Fitting a Helical Minibinder to a DUF302 Domain-Containing Protein

The site on this DUF302 domain-containing protein poses a mixed chemical problem. Leucines and prolines offer nonpolar surface, glycines leave the backbone accessible, and charged side chains lie close by. A binder must cover the greasy parts without stranding polar groups away from water. The starting design is a helical minibinder of 69 residues.

Target sequence: MSLTIATTLHTDFEDAVQRTRDALAEVGFGVLTEIDMTATLKKKLDADIEDYLILGACNPGFAHRALQVERQVGALLPCNVTVRRNPENAEEIFVEAVDPRTLMAAAGNEELTAAAEEVSDLLAKAVNSLN

Starting binder sequence: SDREFAEALPPEEAAAFAFILVLEYMKLQDMAENGGGLQREIAEDAMRKTRENFGGWFDENIRPALAAQ

The predicted pose of the binder on its target:
């Protein structure tokens, strides 16, 4: 069981980010938060790292069903999606989403596992549509 | 847009989406208040982007819930 659903893009970083946001929305994921690690580390520490953005993505239908089963699931949501440049090959941009199937397995609840499989298929569709 | 996505949600899904956002935003608030300079900057920037991206929907659905805390 893989921790992430992932793909690699060969495009500029801003395009990769926008296409990722659009693909997520297409399958019902909203982006709650974004953390620009590159800009923040440069500003606060004068540290240079590769382009690195973290999106907190949430499928509201899944969130609704999961919260009905177990309120503590809020600790595992939203599912992070990273968009980051490969530090070893600047032409490659990785898009990596935490797999809801893997996250919900930790909860040990069969109803959550079934719901997670459905939403993981949607997330895989979004991520795989990018290339 | 993030605002349009949220405004299109059915009531129960909007409530769930808002609940998760409130939890995430509260974690960012805590990081800003109790974190070091780097953690504070990360949190403040993330909160600002969230407010901007959701616009009035944030003001109507998230801000009141945060104030009740």
């Amino acid at each position: 069981m893989s921790l992430t659903i992932a793909t690699t893009l060969h495009t500029d970083f801003e395009d990769a980010v926008q296409r990722t946001r659009d693909a997520l929305a297409e399958v019902g994921f909203g982006v709650l938060t974004e953390i620009d690690m590159t800009a923040t580390l440069k500003k606060k520490l004068d540290a240079d790292i590769e382009d690195y953005l973290i999106l907190g993505a949430c499928n509201p239908g899944f969130a609704h069903r999961a919260l009905q089963v177990e309120r503590q699931v809020g600790a595992l949501l939203p599912c992070n999606v990273t968009v980051r440049r490969n530090p070893e090959n600047a032409e490659e941009i990785f898009v990596e989403a935490v797999d809801p199937r893997t996250l919900m397995a930790a909860a040990g609840n069969e109803e959550l596992t079934a719901a997670a499989e459905e939403v993981s298929d949607l997330l895989a569709k979004a991520v795989n549509s990018l290339n | 847009s993030d605002r349009e996505f949220a405004e299109a949600l059915p009531p129960e899904e909007a409530a769930a989406f808002a609940f998760i956002l409130v939890l995430e935003y509260m974690k960012l608030q805590d990081m800003a208040e109790n974190g070091g300079g780097l953690q504070r900057e990360i949190a403040e920037d993330a909160m600002r982007k969230t407010r901007e991206n959701f616009g009035g929907w944030f003001d109507e659905n998230i801000r009141p819930a945060l104030a009740a805390q």

All interfaces described here are predicted structures, and every change in binding is a model's estimate rather than a measurement.

The binder's second helix lies across target residues Leu32, Cys58, Pro60 and Leu67, its first helix reaches the target near Gly30, and its third meets the stretch from Val31 to Lys44. Each round makes substitutions in the current lead, the best binder so far.

Round 1 combines Asp2Pro with Phe17Tyr, and the pair is expected to help. In the first helix, proline gives up a salt bridge to target Arg21 and only grazes Val31. In the second, tyrosine keeps phenylalanine's contacts with target Gly30, Leu32, Cys58 and Pro60 while adding a hydroxyl group. Elsewhere, binder Lys49 loses its salt bridge to target Glu34. The contacts do not explain the gain or divide the credit, and both substitutions are carried forward.

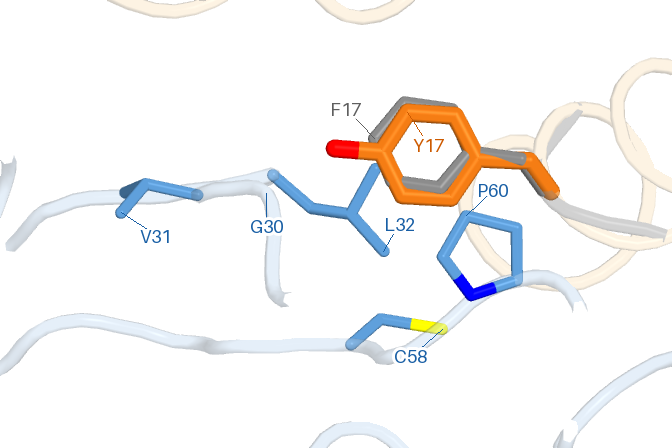
Phe17Tyr beside target Gly30, Leu32, Cys58 and Pro60, with the old side chain in gray, the new one in orange and target residues in blue. In every panel, a dashed line is a polar contact in that particular model; the text counts only contacts that most of the models share.

Round 2 tries Ala16Ile and Lys27Thr, giving a large predicted loss. Both lie in the second helix. Isoleucine meets target Ala63 and His64, as alanine did, but binder Glu12 loses a hydrogen bond to that histidine and binder Glu13 leaves target Pro60 and Gly61. The branched side chain may be wedging the surfaces apart. Threonine also forfeits lysine's light contact with target Gly74, Ala75 and Leu77.

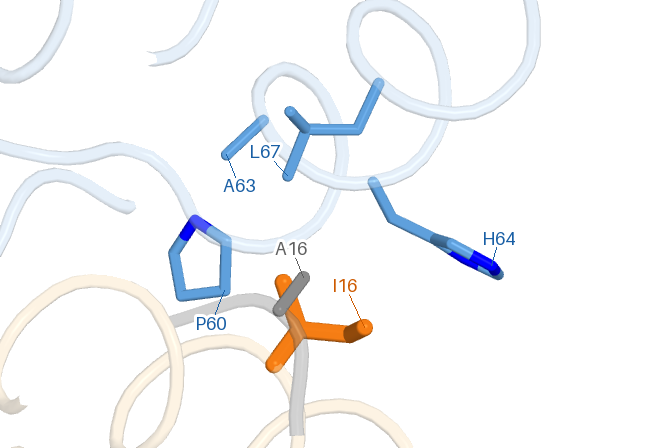
Ala16Ile among target Pro60, Ala63, His64 and Leu67.

In round 3, Glu12His with Leu28Thr is far inferior by the score. Histidine, early in the second helix, still rests against target His64 but lacks the glutamate's hydrogen bond. Farther along, threonine drops leucine's faint contact with target Thr33. Either change could be responsible, and threonine's low helix propensity may add to the cost.

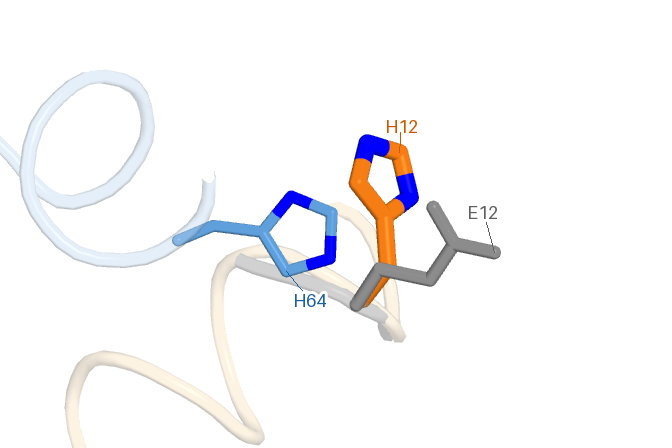
Glu12His next to target His64.

Round 4 pairs Tyr17Phe with Leu21Met and is predicted to be harmful. The ring at position 17 keeps the same neighbors, and methionine, a turn along the helix, lies against target Leu32 just as leucine did. The missing hydroxyl or the more flexible side chain might matter, but the contacts cannot distinguish them.

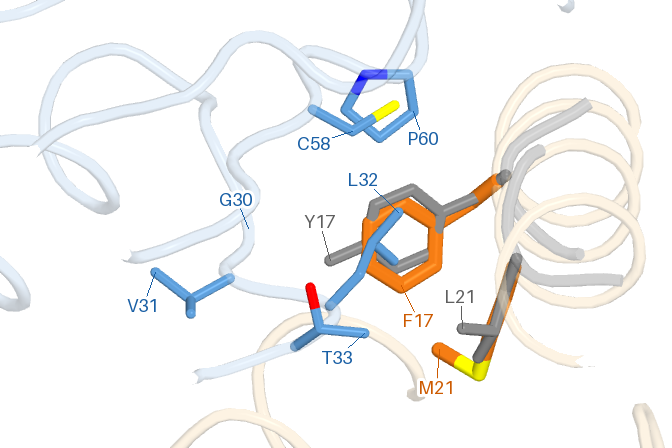
Tyr17Phe and Leu21Met with target Gly30, Leu32, Thr33, Cys58 and Pro60.

Leu23Asp and Asn53Ile, tested in round 5, are expected to hurt badly. Aspartate in the second helix retains only a trace of leucine's contact with target Gly74. In the third helix, isoleucine replaces a hydrogen bond to target Glu34 with simple packing. Setting hydrocarbon against a carboxylate while removing its polar partner is a plausible penalty.

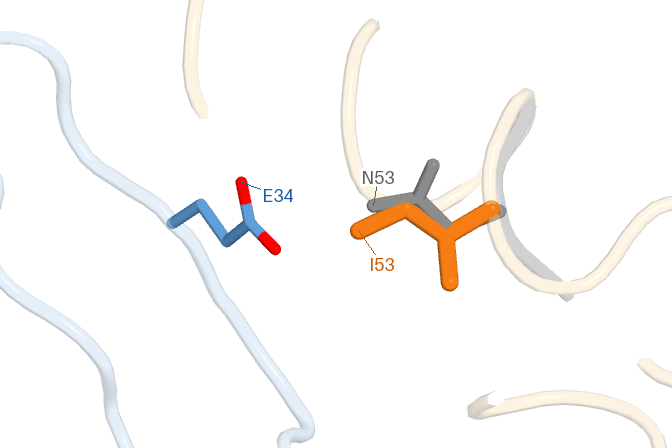
Asn53Ile next to target Glu34.

Round 6 makes the single substitution Lys27Arg, a predicted gain. Lysine only brushed target Gly74, Ala75 and Leu77, whereas arginine forms hydrogen bonds to the backbone of Gly74 and Leu77. Its broad guanidinium group has several donors, which probably lets it span carbonyl oxygens that lysine cannot engage together. Arg27 joins the current lead.

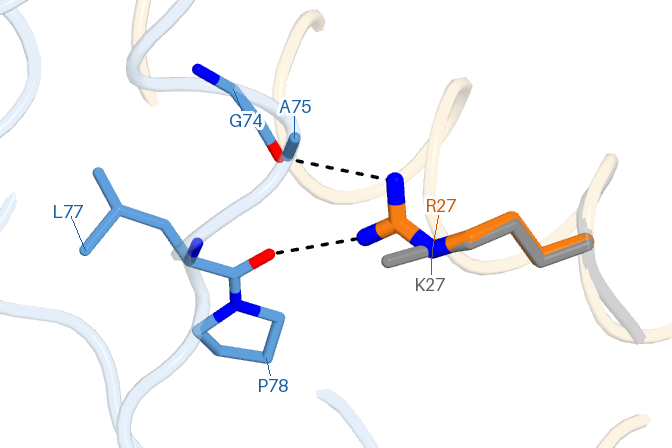
Lys27Arg beside target Gly74, Ala75, Leu77 and Pro78.

Round 7 brings Ala16Ile together with Glu24Lys, and the result is far inferior by the score. Isoleucine again sits against target Ala63 and His64. Lysine reverses the charge in the middle of the second helix, keeping target Pro78 and adding Thr33. Meanwhile, binder Glu13, Ile20 and Leu23 lose hold of target Gly61, Pro78 and Gly74, respectively. Both designs with Ile16 thus shed nearby contacts, which suggests crowding, although neither isolates that substitution.

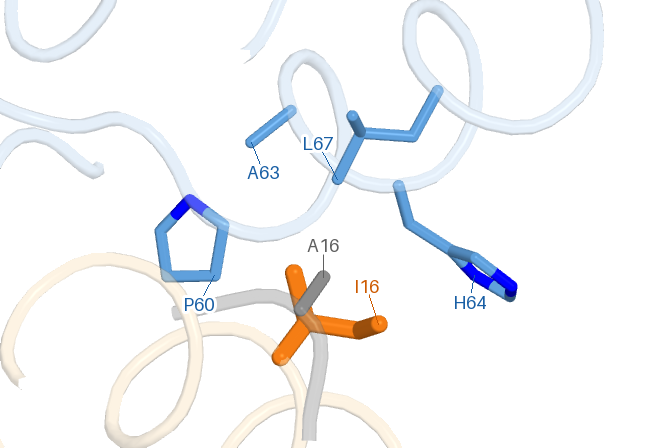
Ala16Ile facing target Pro60, Ala63, His64 and Leu67.

In round 8, Glu33Arg and Thr50Val are predicted to be helpful. Position 33, in the second helix, makes no lasting contact with the target in either form. In the third helix, valine surrenders threonine's hydrogen bond to the backbone of target Leu32 and only skims Leu32 and Thr33. These contacts do not account for the gain, which might reflect altered overall charge or a less polar surface near the leucine. Both substitutions are kept.

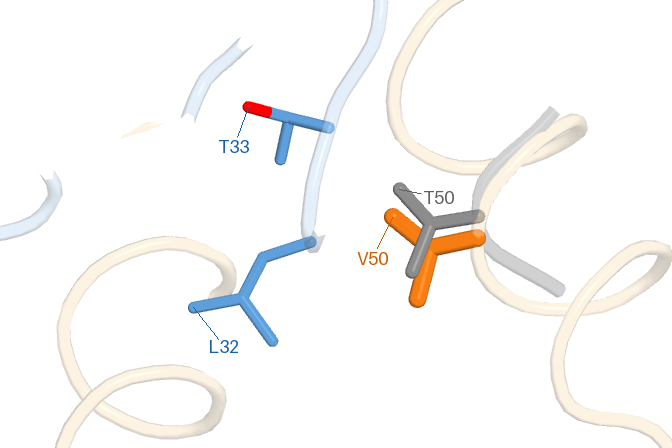
Thr50Val near target Leu32 and Thr33.

Round 9 tests Leu23Asp alone, and it is predicted to be harmless, with no real change either way. Leucine's packing against target Gly74 gives way to glancing contact with Gly74 and Ala75, so that packing seems dispensable. Suspicion for round 5 therefore shifts toward Asn53Ile, although the binder has changed since then. The current lead retains Leu23.

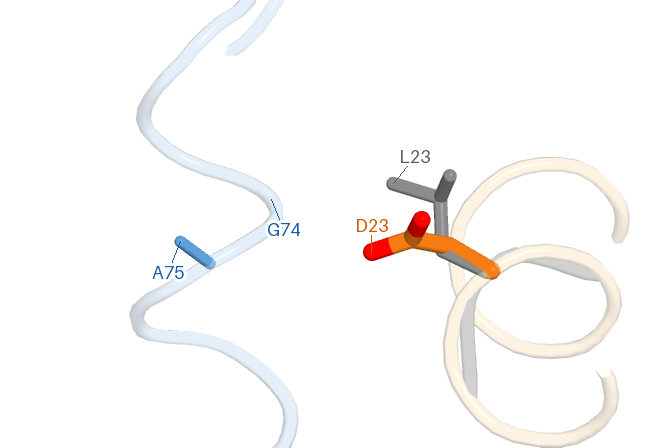
Leu23Asp near target Gly74 and Ala75.

Round 10 introduces Glu12Ser and Arg27Met, for a predicted loss. Serine stays in contact with target His64, as glutamate was. Methionine has no side-chain donors, so the hydrogen bonds to the target backbone at Gly74 and Leu77 disappear, and no stable contact replaces them. That is the likelier cause, though serine may contribute.

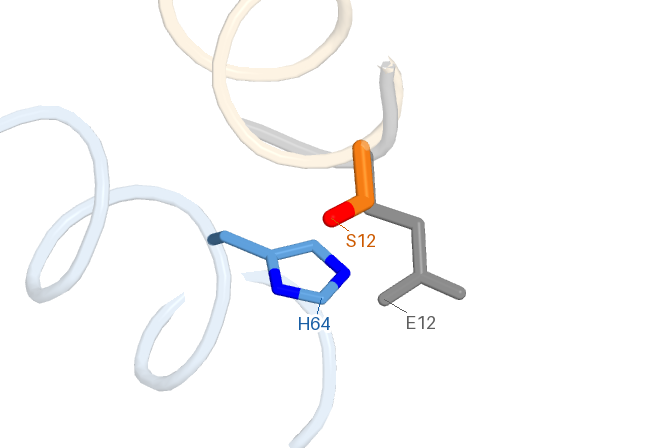
Glu12Ser next to target His64.

Tyr17Phe and Arg27Lys restore two starting residues in round 11 and are expected to hurt greatly. Phenylalanine covers the same target residues as tyrosine. Lysine preserves the positive charge but trades the backbone hydrogen bonds for loose contact with target Gly74, Ala75 and Leu77. This agrees with round 6, where charge alone seemed insufficient, but the two reversions may share the cost.

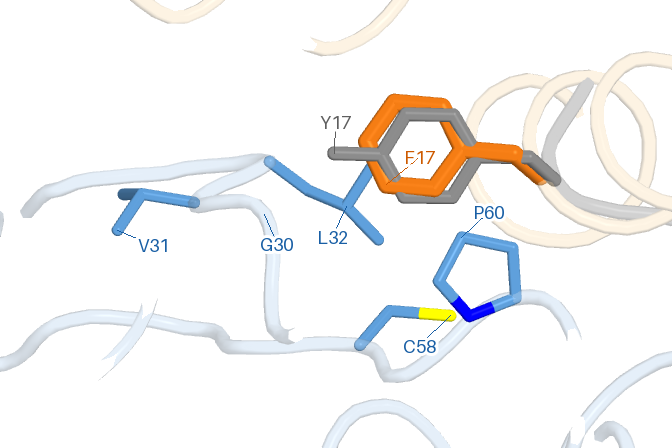
Tyr17Phe beside target Gly30, Leu32, Cys58 and Pro60.

Round 12 combines Leu21Phe with Glu41Asp and is predicted to be very harmful. Phenylalanine keeps leucine's contact with target Leu32, but binder Ile20 loses its own, as though displaced by the ring. In the third helix, glutamate lay along target Thr40, Lys43 and Lys44, forming a salt bridge with Lys43. The shorter aspartate reaches only Lys44 and pairs with it instead. Added bulk and lost reach are both credible explanations.

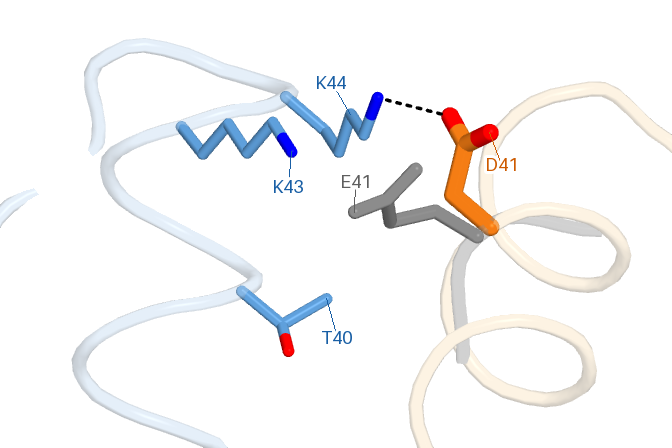
Glu41Asp with target Thr40, Lys43 and Lys44.

In round 13, Leu9Met and Glu24Tyr produce a large predicted loss. In the current lead, Leu9 in the binder's first loop touches target Pro60, and binder Glu24 touches target Pro78. The variant cannot be placed reliably on the target, so its contacts are unknown and offer no explanation.

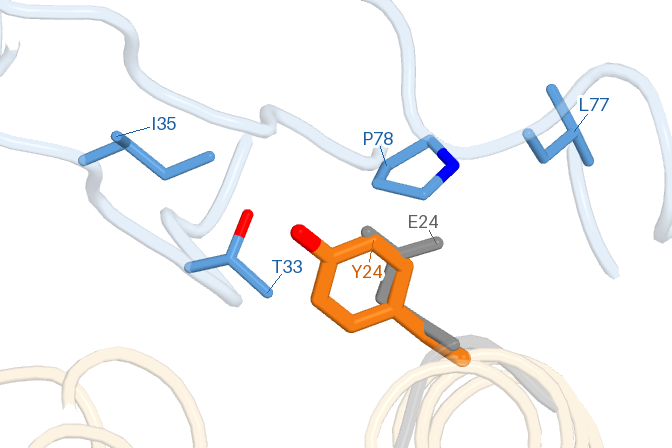
Glu24Tyr shown with target Thr33, Ile35, Leu77 and Pro78.

Round 14 isolates Tyr17Phe, which is far inferior by the score. Both rings contact target Gly30, Leu32, Cys58 and Pro60, so the contacts do not reveal why. Because the hydroxyl is the only chemical difference, the predictions evidently value it, even though no hydrogen bond to the target appears. Tyrosine therefore probably contributed to the gain in round 1.

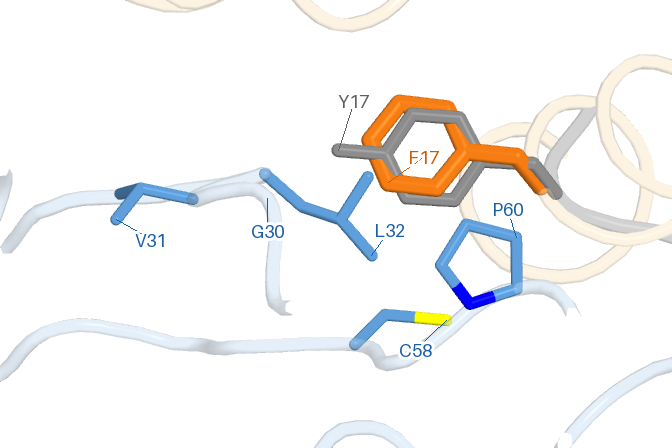
Tyr17Phe among target Gly30, Val31, Leu32, Cys58 and Pro60.

Glu13Val, in round 15, is expected to make little difference. Near the start of the second helix, glutamate touched target Pro60 and Gly61, while valine touches Pro60 and His64. The charge seems unnecessary here, perhaps because either side chain can lay carbon atoms against the proline. The current lead keeps Glu13.

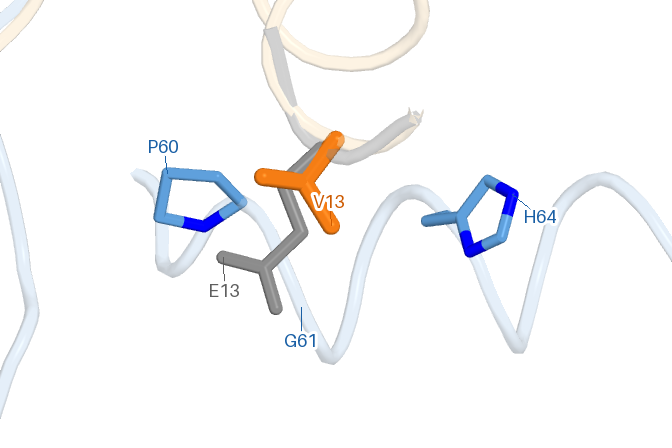
Glu13Val near target Pro60, Gly61 and His64.

Round 16 joins Glu13Asp to Leu21Phe, and the predicted loss is large. Aspartate holds on to target Pro60 but no longer reaches Gly61. Phenylalanine remains against target Leu32, and binder Ile20 again loses that contact. The repetition of round 12, together with the tolerance for valine at position 13, points toward Phe21 without proving it responsible.

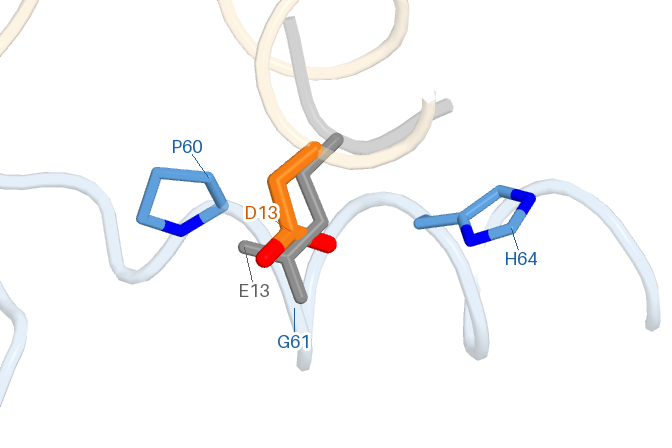
Glu13Asp near target Pro60, Gly61 and His64.

Round 17 tests Ala16Gly, which is expected to hurt. Removing the methyl group ends the packing against target Ala63 and His64 and leaves only a marginal contact with Leu67. Glycine also tends to destabilize helices. Taken with the isoleucine rounds, this suggests a small space that alanine fills well.

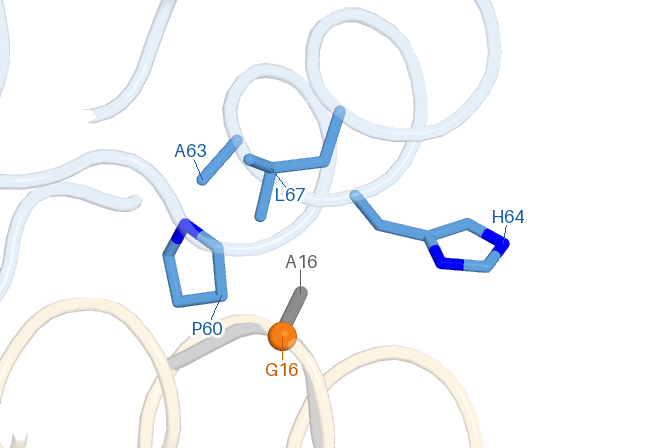
Ala16Gly among target Pro60, Ala63, His64 and Leu67.

In round 18, Tyr17Met is inferior by the score. Methionine keeps target Leu32, Cys58 and Pro60 but misses Gly30, and binder Ile20 loses target Cys58. Reduced coverage may contribute. Yet phenylalanine preserves the coverage and suffers the larger predicted loss, so an aromatic ring alone cannot explain the preference for tyrosine.

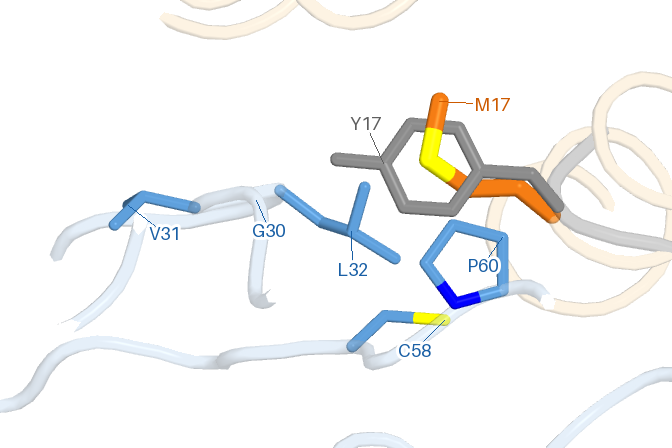
Tyr17Met beside target Gly30, Leu32, Cys58 and Pro60.

The best design overall is the one from round 8, carrying Asp2Pro, Phe17Tyr, Lys27Arg, Glu33Arg and Thr50Val. It is far superior to the start by the score, and its interface is predicted with confidence.

Final binder sequence: SPREFAEALPPEEAAAYAFILVLEYMRLQDMARNGGGLQREIAEDAMRKVRENFGGWFDENIRPALAAQ

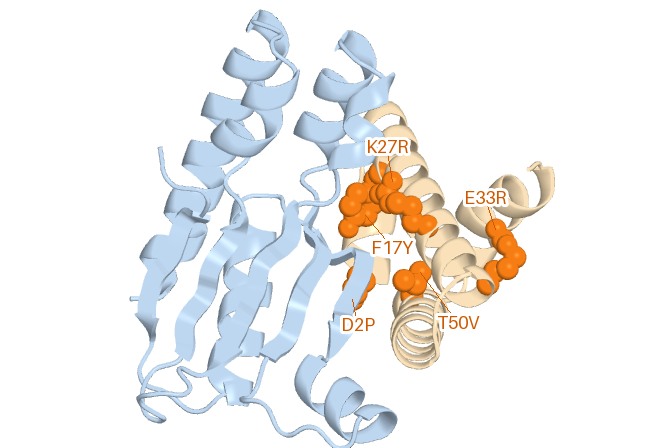
The final complex, with the target in pale blue, the binder in pale orange and the side chains that differ from the start as orange spheres.

Against this target, the predictions favor a closely fitted nonpolar center with polar anchors around it. Binder Phe5, Tyr17, Ile20 and Leu21 cover the target surface around Leu32, Cys58 and Pro60, while Leu38, Ile42 and Phe54 add packing from the binder's third helix. The best-supported preferences are tyrosine at position 17, a small alanine at 16, and arginine at 27 to bond with the target backbone. Paired substitutions suggest, less firmly, keeping leucine at 21, a glutamate at 41 long enough to reach target Lys43, and a polar side chain at 53. Position 13 tolerates valine and position 23 tolerates aspartate, while the separate merits of binder Pro2, Arg33 and Val50 remain unresolved. The predictions disfavor removing the hydroxyl at 17, the methyl at 16 or the guanidinium at 27, and probably also extra bulk at 16 or 21, where a larger side chain keeps its own contacts while its neighbors lose theirs.